User: The target is a phosphatidylglycerol/phosphatidylinositol transfer protein from Pleosporales: MHLLVFWLFLCHDSLAAQALKSRAVPPGDTPFRFCNDTKNADIFTIGLIQLDPKPVLIDQVFHVNAYGNFSKDVPGNSTLKAHGVYENYHPGHNFTTNFCDYVVSIDQIGNDQCPPKKGPALVVFEGFTSPWDLPFGHYSWRFEAFTPQQERLFCVEADVCLDRDDDDPRNGDTCPPVKERGSYIRELQHFIANR

The starting binder is a nanobody, numbered sequentially: QVQLQESGGGLVQAGGSLRLSCAASGRNVGDYNFAWFRQTPGKEREFVAAIIEVDDFTLYADSVKGRLTISRGNAKNTVSLQMNVLKPDDTAVYYCAAYQVRSGKIYYYWGQGTQVTVSS

A model of the two together, with the target as the first chain:
């Protein structure tokens, strides 16, 4: 269950707007933001995240395209750690896996293999919103990755609300519709440009 | 589906400048990401720079950062590589590429390449 599913999501409401005003966010009109303790020493400096498809709802395979720069080669036994909280039911759920397990493509503009090497790269992650394992509602996620020497690759967070497919007439019953997706992007660009 | 034509290559002295151009034609060319690669004989193709359709976000290889600048035209069907303070190590065939990432897969279209030669 938790090992096979990544939560990336449609932030339908004010949570995404509030996140934009309180934290640095990558451009790309997604619910992702950088963790408060993101640092220059992090090995993977993410400059852009794309979510495909957008929005992501229940019962969807989705991809996260992360563009950035690796300051050094990544060891093959590096780890991905995720912490998720459903509807503020603490302490939440943690899982740890090999960094490459959810990476379907590493592209330093070509068909490079995981793990990535030093330099600019596109990393494509794949996830699935299983309808059998995941109740509709709000999720708070934190994703980190580490080398075996505990050097951090990156840290990102997302607050997402999972609801039914757009075609389902009950869509919106659990999560309010997203109103202003374009303003979300413009806030991100402005913030990054003023660094 | 997308055809690419590079131009602007040639011979230049070290410290000089060139501007490469790539004209893209086909359906929905504005939805593509673009990149420049270069290749010297006997070596693998090397990433130079990319411009992503979202917000014209740019990426550069460390070896060219600060000297080369990728940009996209207003109509989004041309991509340029401004090359300044050129070094002999910049000598290569430069390829324009257009790509999309769909369903976790990366689909490339390549130009024919243009030769850049930087003399001492």
């Amino acid at each position: 269950m938790h090992l096979l599913v990544f939560w990336l999501f449609l932030c339908h409401d004010s949570l995404a707007a509030q996140a934009l005003k309180s934290r640095a966010v990558p451009p790309g009109d997604t619910p992702f933001r950088f963790c408060n303790d993101t640092k220059n020493a992090d090995i993977f400096t993410i400059g852009l995240i794309q979510l495909d498809p957008k929005p992501v709802l229940i019962d969807q395979v989705f991809h996260v395209n992360a563009y950035g720069n690796f300051s050094k080669d990544v060891p093959g036994n590096s780890t991905l750690k995720a912490h998720g909280v459903y509807e503020n039911y603490h302490p939440g759920h943690n899982f740890t896996t090999n960094f490459c397990d959810y990476v379907v493509s590493i592209d330093q503009i070509g068909n490079d293999q995981c793990p990535p090497k030093k330099g600019p790269a596109l990393v494509v992650f794949e996830g699935f919103t299983s309808p059998w394992d995941l109740p509709f509602g709000h999720y708070s996620w934190r994703f980190e990755a580490f080398t075996p020497q505990q050097e951090r690759l990156f840290c990102v967070e997302a607050d997402v609300c999972l609801d039914r497919d757009d075609d389902d007439p009950r869509n919106g019953d659990t999560c309010p519709p997203v109103k202003e997706r374009g303003s979300y992007i413009r806030e991100l660009q402005h913030f990054i440009a003023n660094r | 589906q997308v055809q690419l034509q590079e131009s602007g290559g040639g011979l230049v002295q070290a410290g000089g400048s060139l501007r490469l151009s790539c004209a893209a034609s086909g359906r929905n060319v504005g939805d593509y990401n673009f990149a420049w690669f270069r290749q010297t004989p006997g070596k693998e193709r090397e990433f130079v720079a990319a411009i992503i359709e979202v917000d014209d976000f740019t990426l550069y290889a460390d070896s060219v950062k600060g000297r080369l600048t990728i940009s996209r035209g207003n109509a989004k069907n041309t991509v340029s590589l401004q090359m300044n303070v050129l070094k002999p190590d910049d000598t290569a065939v430069y390829y324009c590429a257009a790509y999309q990432v769909r369903s976790g897969k990366i689909y490339y279209y390549w130009g024919q390449g243009t030769q850049v030669t930087v003399s001492s």

Where is the site?

Model: It lies mainly on target strands carrying Leu48, Asn65, Tyr67, Asp107 and Leu122, and on neighboring loops. All structures and binding changes here are computed, not measured. Each mutant is compared with the template, the best design so far.

User: Binder Tyr108, in CDR3, hydrogen-bonds to target Asp107. What does Tyr108Leu do?

Model: It brings a large predicted loss, with no reliable pose. Leucine removes both hydroxyl and ring, so this mutant alone cannot show which matters.

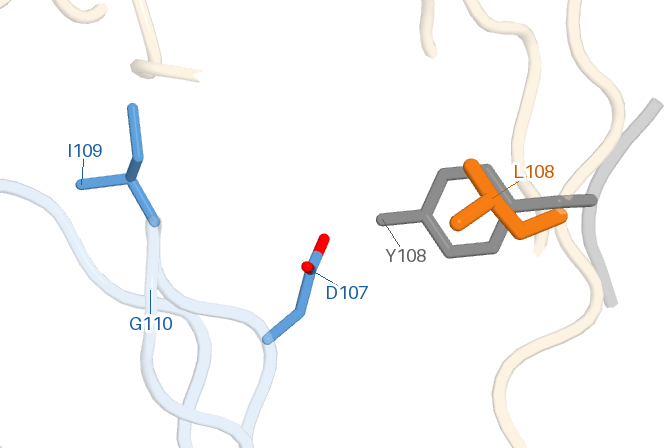
Tyr108Leu near target Asp107, Ile109 and Gly110, with the old side chain gray, the new one orange and target residues blue. In every panel, a dashed line is a polar contact in that particular model; some don't hold up in repeat predictions, and the text doesn't count them.

User: In CDR2, Asp55 grazes target Pro27. How about Asp55Glu?

Model: That is a predicted gain, and it becomes the template. Glu55 brushes both Pro27 and Gly28. Its extra methylene may place the charge better, though such light contacts explain little.

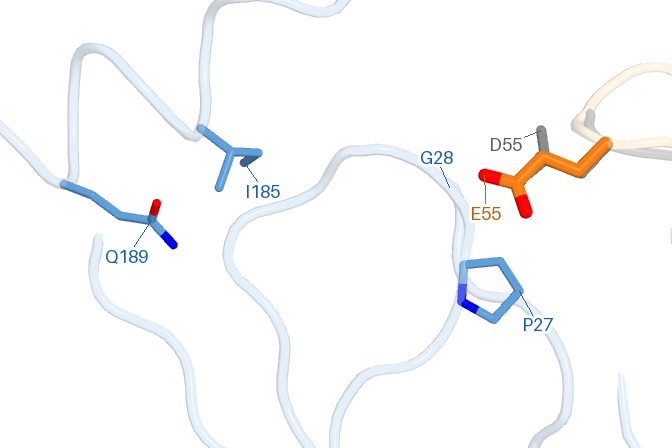
Asp55Glu with target Pro27, Gly28, Ile185 and Gln189.

User: Val101 in CDR3 rests against target Asn65. And Val101Leu?

Model: The mutation is computed to be unfavorable. Leucine keeps Asn65 and also reaches target Leu122, so added contact is not enough. The compact valine may simply fit better.

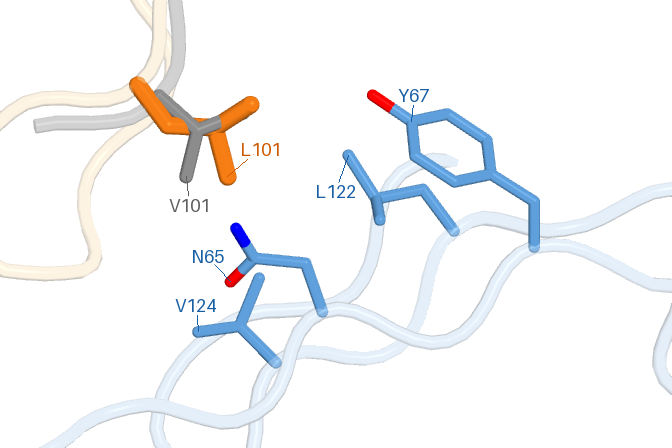
Val101Leu with target Asn65, Tyr67, Leu122 and Val124.

User: CDR2's Ile52 sits against target Leu48 and Tyr67. What happens with Ile52Tyr?

Model: The predicted loss is large, and the binder finds no dependable placement. An aromatic ring is probably too bulky for this spot.

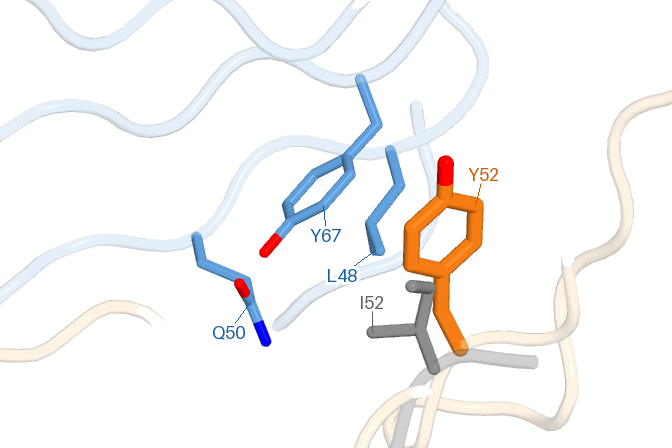
Ile52Tyr with target Leu48, Gln50 and Tyr67.

User: Phe57, also in CDR2, lies on target Gly47 and Leu48. What about Phe57Leu?

Model: It is computed to be strongly unfavorable, leaving the pose uncertain. Glycine has no side chain, so it exposes a flat patch that a ring likely covers better than leucine can.

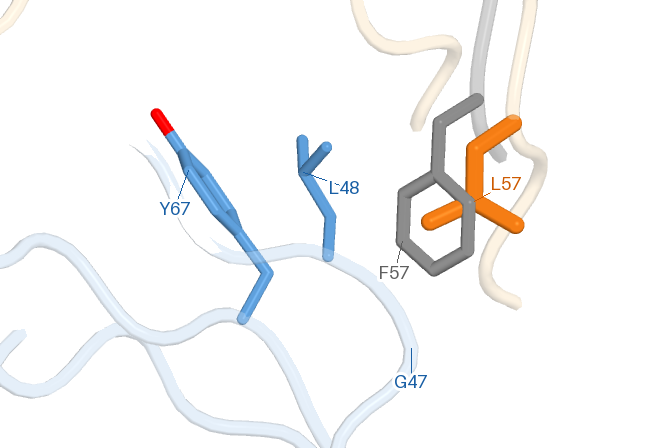
Phe57Leu with target Gly47, Leu48 and Tyr67.

User: Ser103 in CDR3 lightly touches target Asp52 and His63. How does Ser103Tyr fare?

Model: Predicted binding is essentially unchanged, so serine stays. Tyr103 hydrogen-bonds to Asp52 through the backbone, which requires no particular side chain, while binder Ile106 loses its packing on target Ser105. The two effects may cancel.

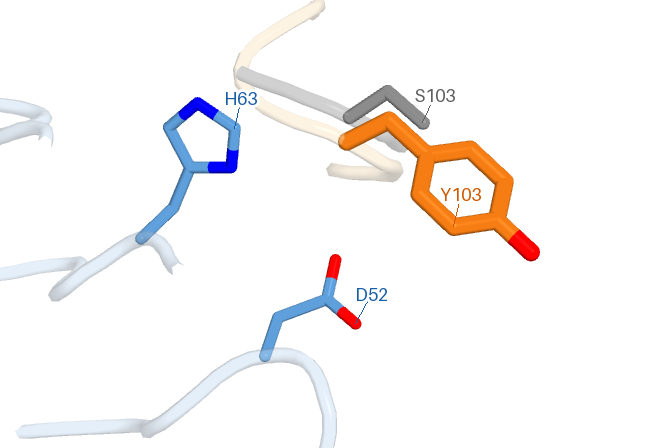
Ser103Tyr with target Asp52 and His63.

User: In the template, Tyr108 both packs against and hydrogen-bonds to target Asp107. What does Tyr108Phe give?

Model: It gives a predicted gain and joins Glu55 in the template. Phe108 only skims Asp107, so the hydrogen bond is dispensable. Taken with the leucine mutant, this suggests the ring is what counts, although the contacts don't explain why dropping the hydroxyl helps.

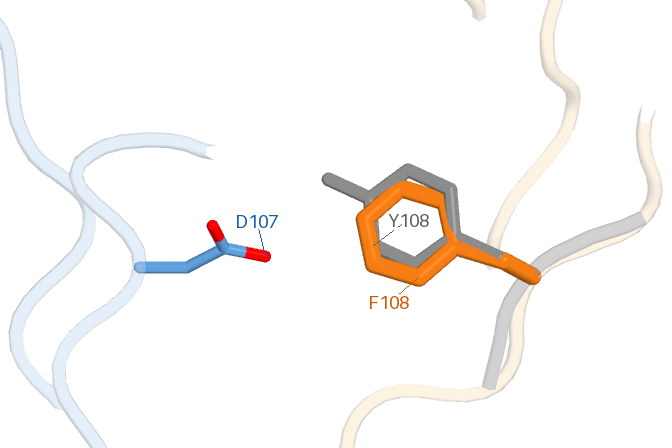
Tyr108Phe with target Asp107.

User: Glu55 now just brushes target Pro27. How about Glu55Tyr?

Model: A predicted loss follows. Tyrosine packs more fully on Pro27, but framework Phe37 loses contact with target Ile109. The ring may nudge the binder, trading one contact for another, or the acid itself may be useful.

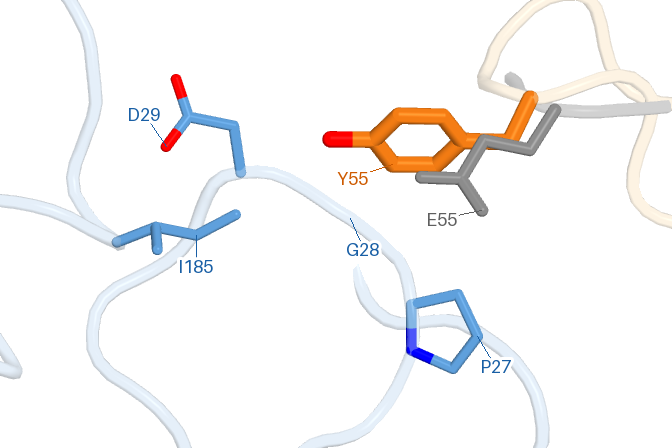
Glu55Tyr with target Pro27, Gly28, Asp29 and Ile185.

User: Val54 in CDR2 leans on target Leu48. What comes of Val54Asp?

Model: It is computed to be highly unfavorable. Aspartate makes only glancing contact with target Gly28, Leu48 and Gln50. A charge that prefers water is probably a poor partner for the nonpolar leucine.

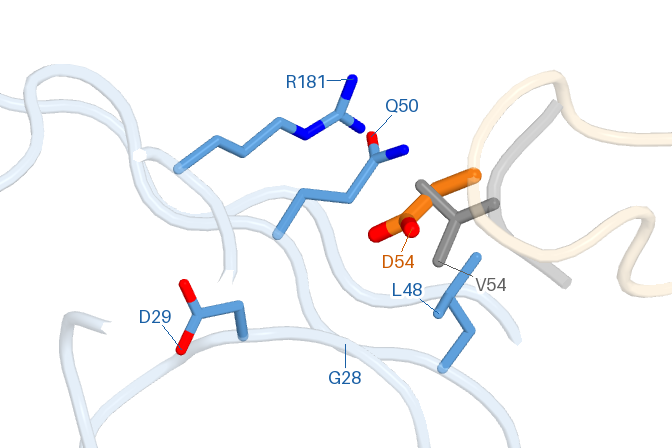
Val54Asp with target Gly28, Asp29, Leu48, Gln50 and Arg181.

User: CDR3's Arg102 grazes target Asp52. And Arg102Met?

Model: The result is a predicted loss. Methionine holds no consistent contact with the target. Arginine's positive charge may attract Asp52 even without close packing.

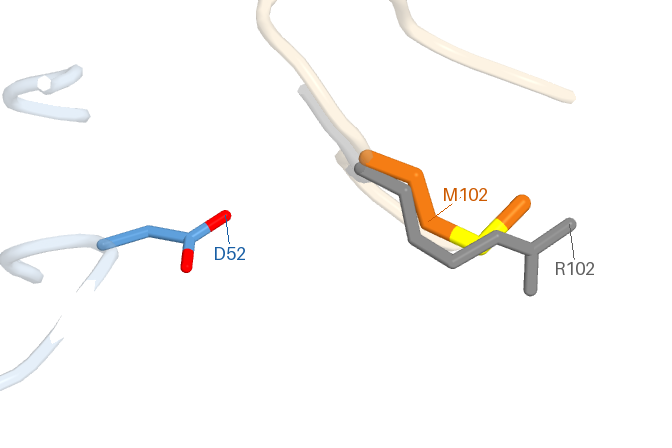
Arg102Met with target Asp52.

User: Phe57 in the current template covers target Gly47, Leu48 and Tyr67. What about Phe57Arg?

Model: Here the predicted loss is large, and no convincing pose emerges. Arginine is long enough, but flexible and charged, and presumably cannot replace a ring on this mostly nonpolar surface.

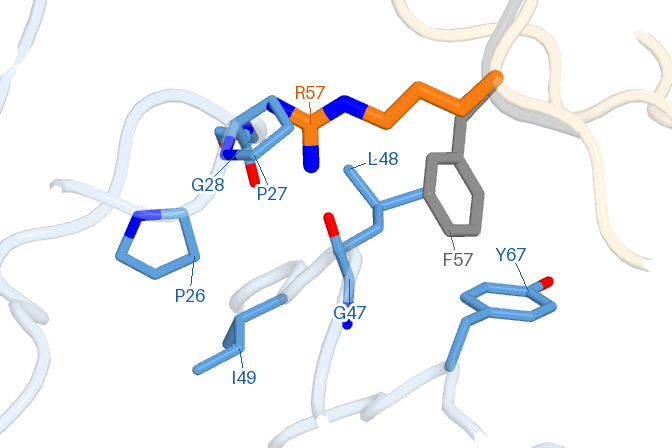
Phe57Arg, overlaid on the template's pose, with target Pro26, Pro27, Gly28, Gly47, Leu48, Ile49 and Tyr67.

User: Back to Ile52, against target Leu48 and Tyr67. What does Ile52Phe do?

Model: It is computed to be very unfavorable, without a trustworthy pose. Phenylalanine fares like tyrosine here, which points to the ring's size or shape as the problem, more than the hydroxyl.

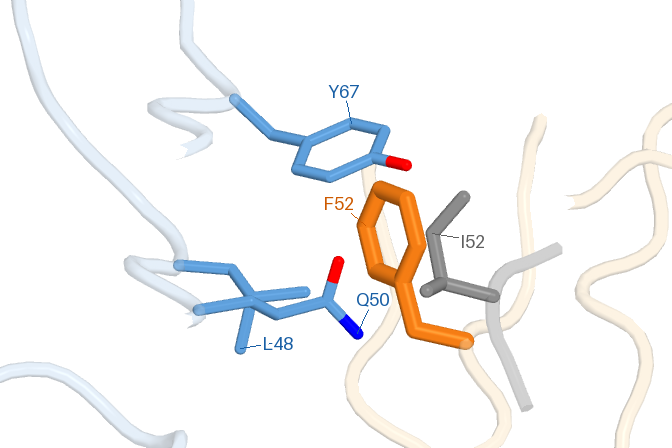
Ile52Phe with target Leu48, Gln50 and Tyr67.

User: Leu59 in CDR2 nestles against target Gly68 and Pro120. How does Leu59Asp fare?

Model: It causes a large predicted loss, and the binder's placement becomes unreliable. The likely cost is replacing nonpolar packing with a charge that neither residue can balance.

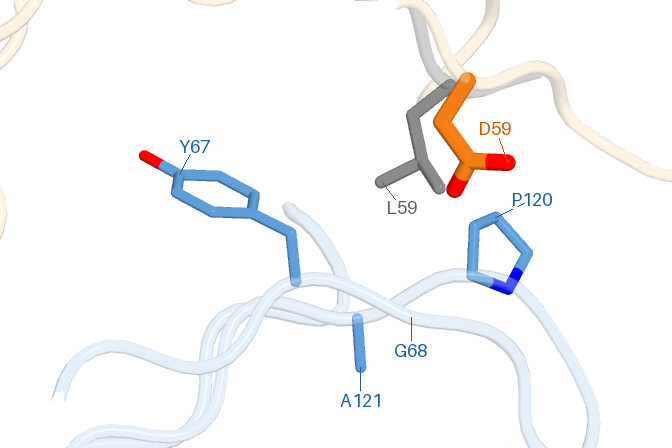
Leu59Asp, overlaid on the template's pose, with target Tyr67, Gly68, Pro120 and Ala121.

User: What about Phe57Val, at the ring that lies over target Gly47, Leu48 and Tyr67?

Model: That too is a large predicted loss with an unsettled pose. Valine, like leucine, is hydrophobic, so that property alone seems insufficient. The patch appears to need a broad, flat side chain.

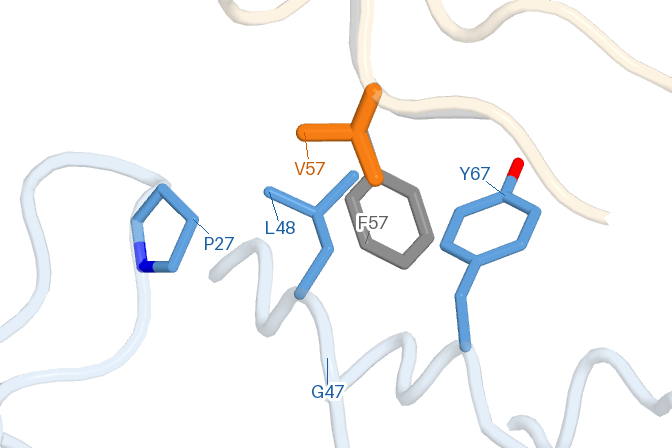
Phe57Val, overlaid on the template's pose, with target Pro27, Gly47, Leu48 and Tyr67.

User: Tyr99 in CDR3 hydrogen-bonds to target Tyr67. What happens with Tyr99Gly?

Model: It is computed to be strongly unfavorable. Gly99 keeps no stable target contact, and the binder shifts position. Losing the hydrogen bond, losing the ring and loosening the loop could all contribute.

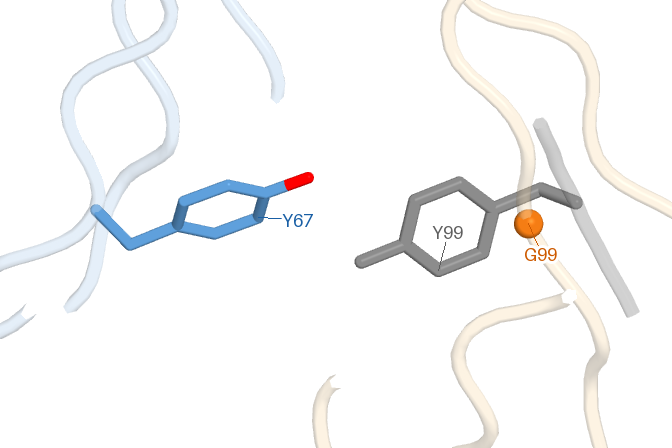
Tyr99Gly with target Tyr67.

User: Which design is best overall?

Model: Asp55Glu/Tyr108Phe, a predicted gain over the start, with moderate confidence in its modelled interface: QVQLQESGGGLVQAGGSLRLSCAASGRNVGDYNFAWFRQTPGKEREFVAAIIEVEDFTLYADSVKGRLTISRGNAKNTVSLQMNVLKPDDTAVYYCAAYQVRSGKIYFYWGQGTQVTVSS

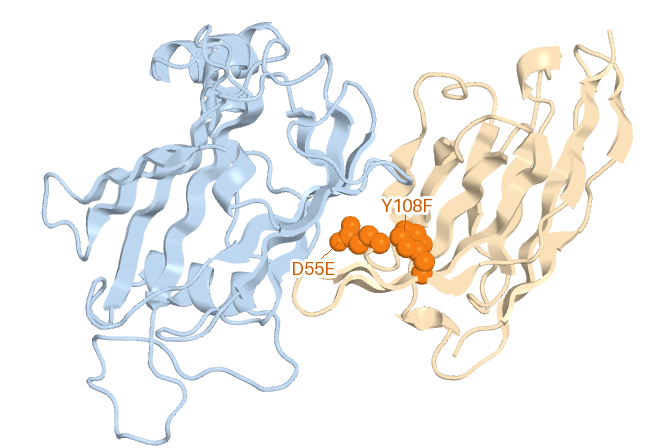
The whole complex, target pale blue and binder pale orange, with Glu55 and Phe108 as orange spheres.

User: So what does this target want from a binder?

Model: The predictions favor a closely fitted nonpolar CDR2. That means Phe57's ring over target Gly47, Leu48 and Tyr67, compact Ile52 and Val54 against Leu48, and Leu59 on Gly68 and Pro120. At the edge, position 55 does best with glutamate.

In CDR3 they favor Tyr99 bonding to target Tyr67, small Val101 on Asn65, positive Arg102 near Asp52, and a ring at 108, preferably phenylalanine. Position 103 accepts serine or tyrosine. Binder Phe37, Phe47, Gly104 and Ile106 also contact the target but are untested.

They disfavor rings at 52 or 55, extra bulk at 101, aspartate at 54 or 59, a neutral replacement for Arg102, and removing the rings at 57, 99 or 108.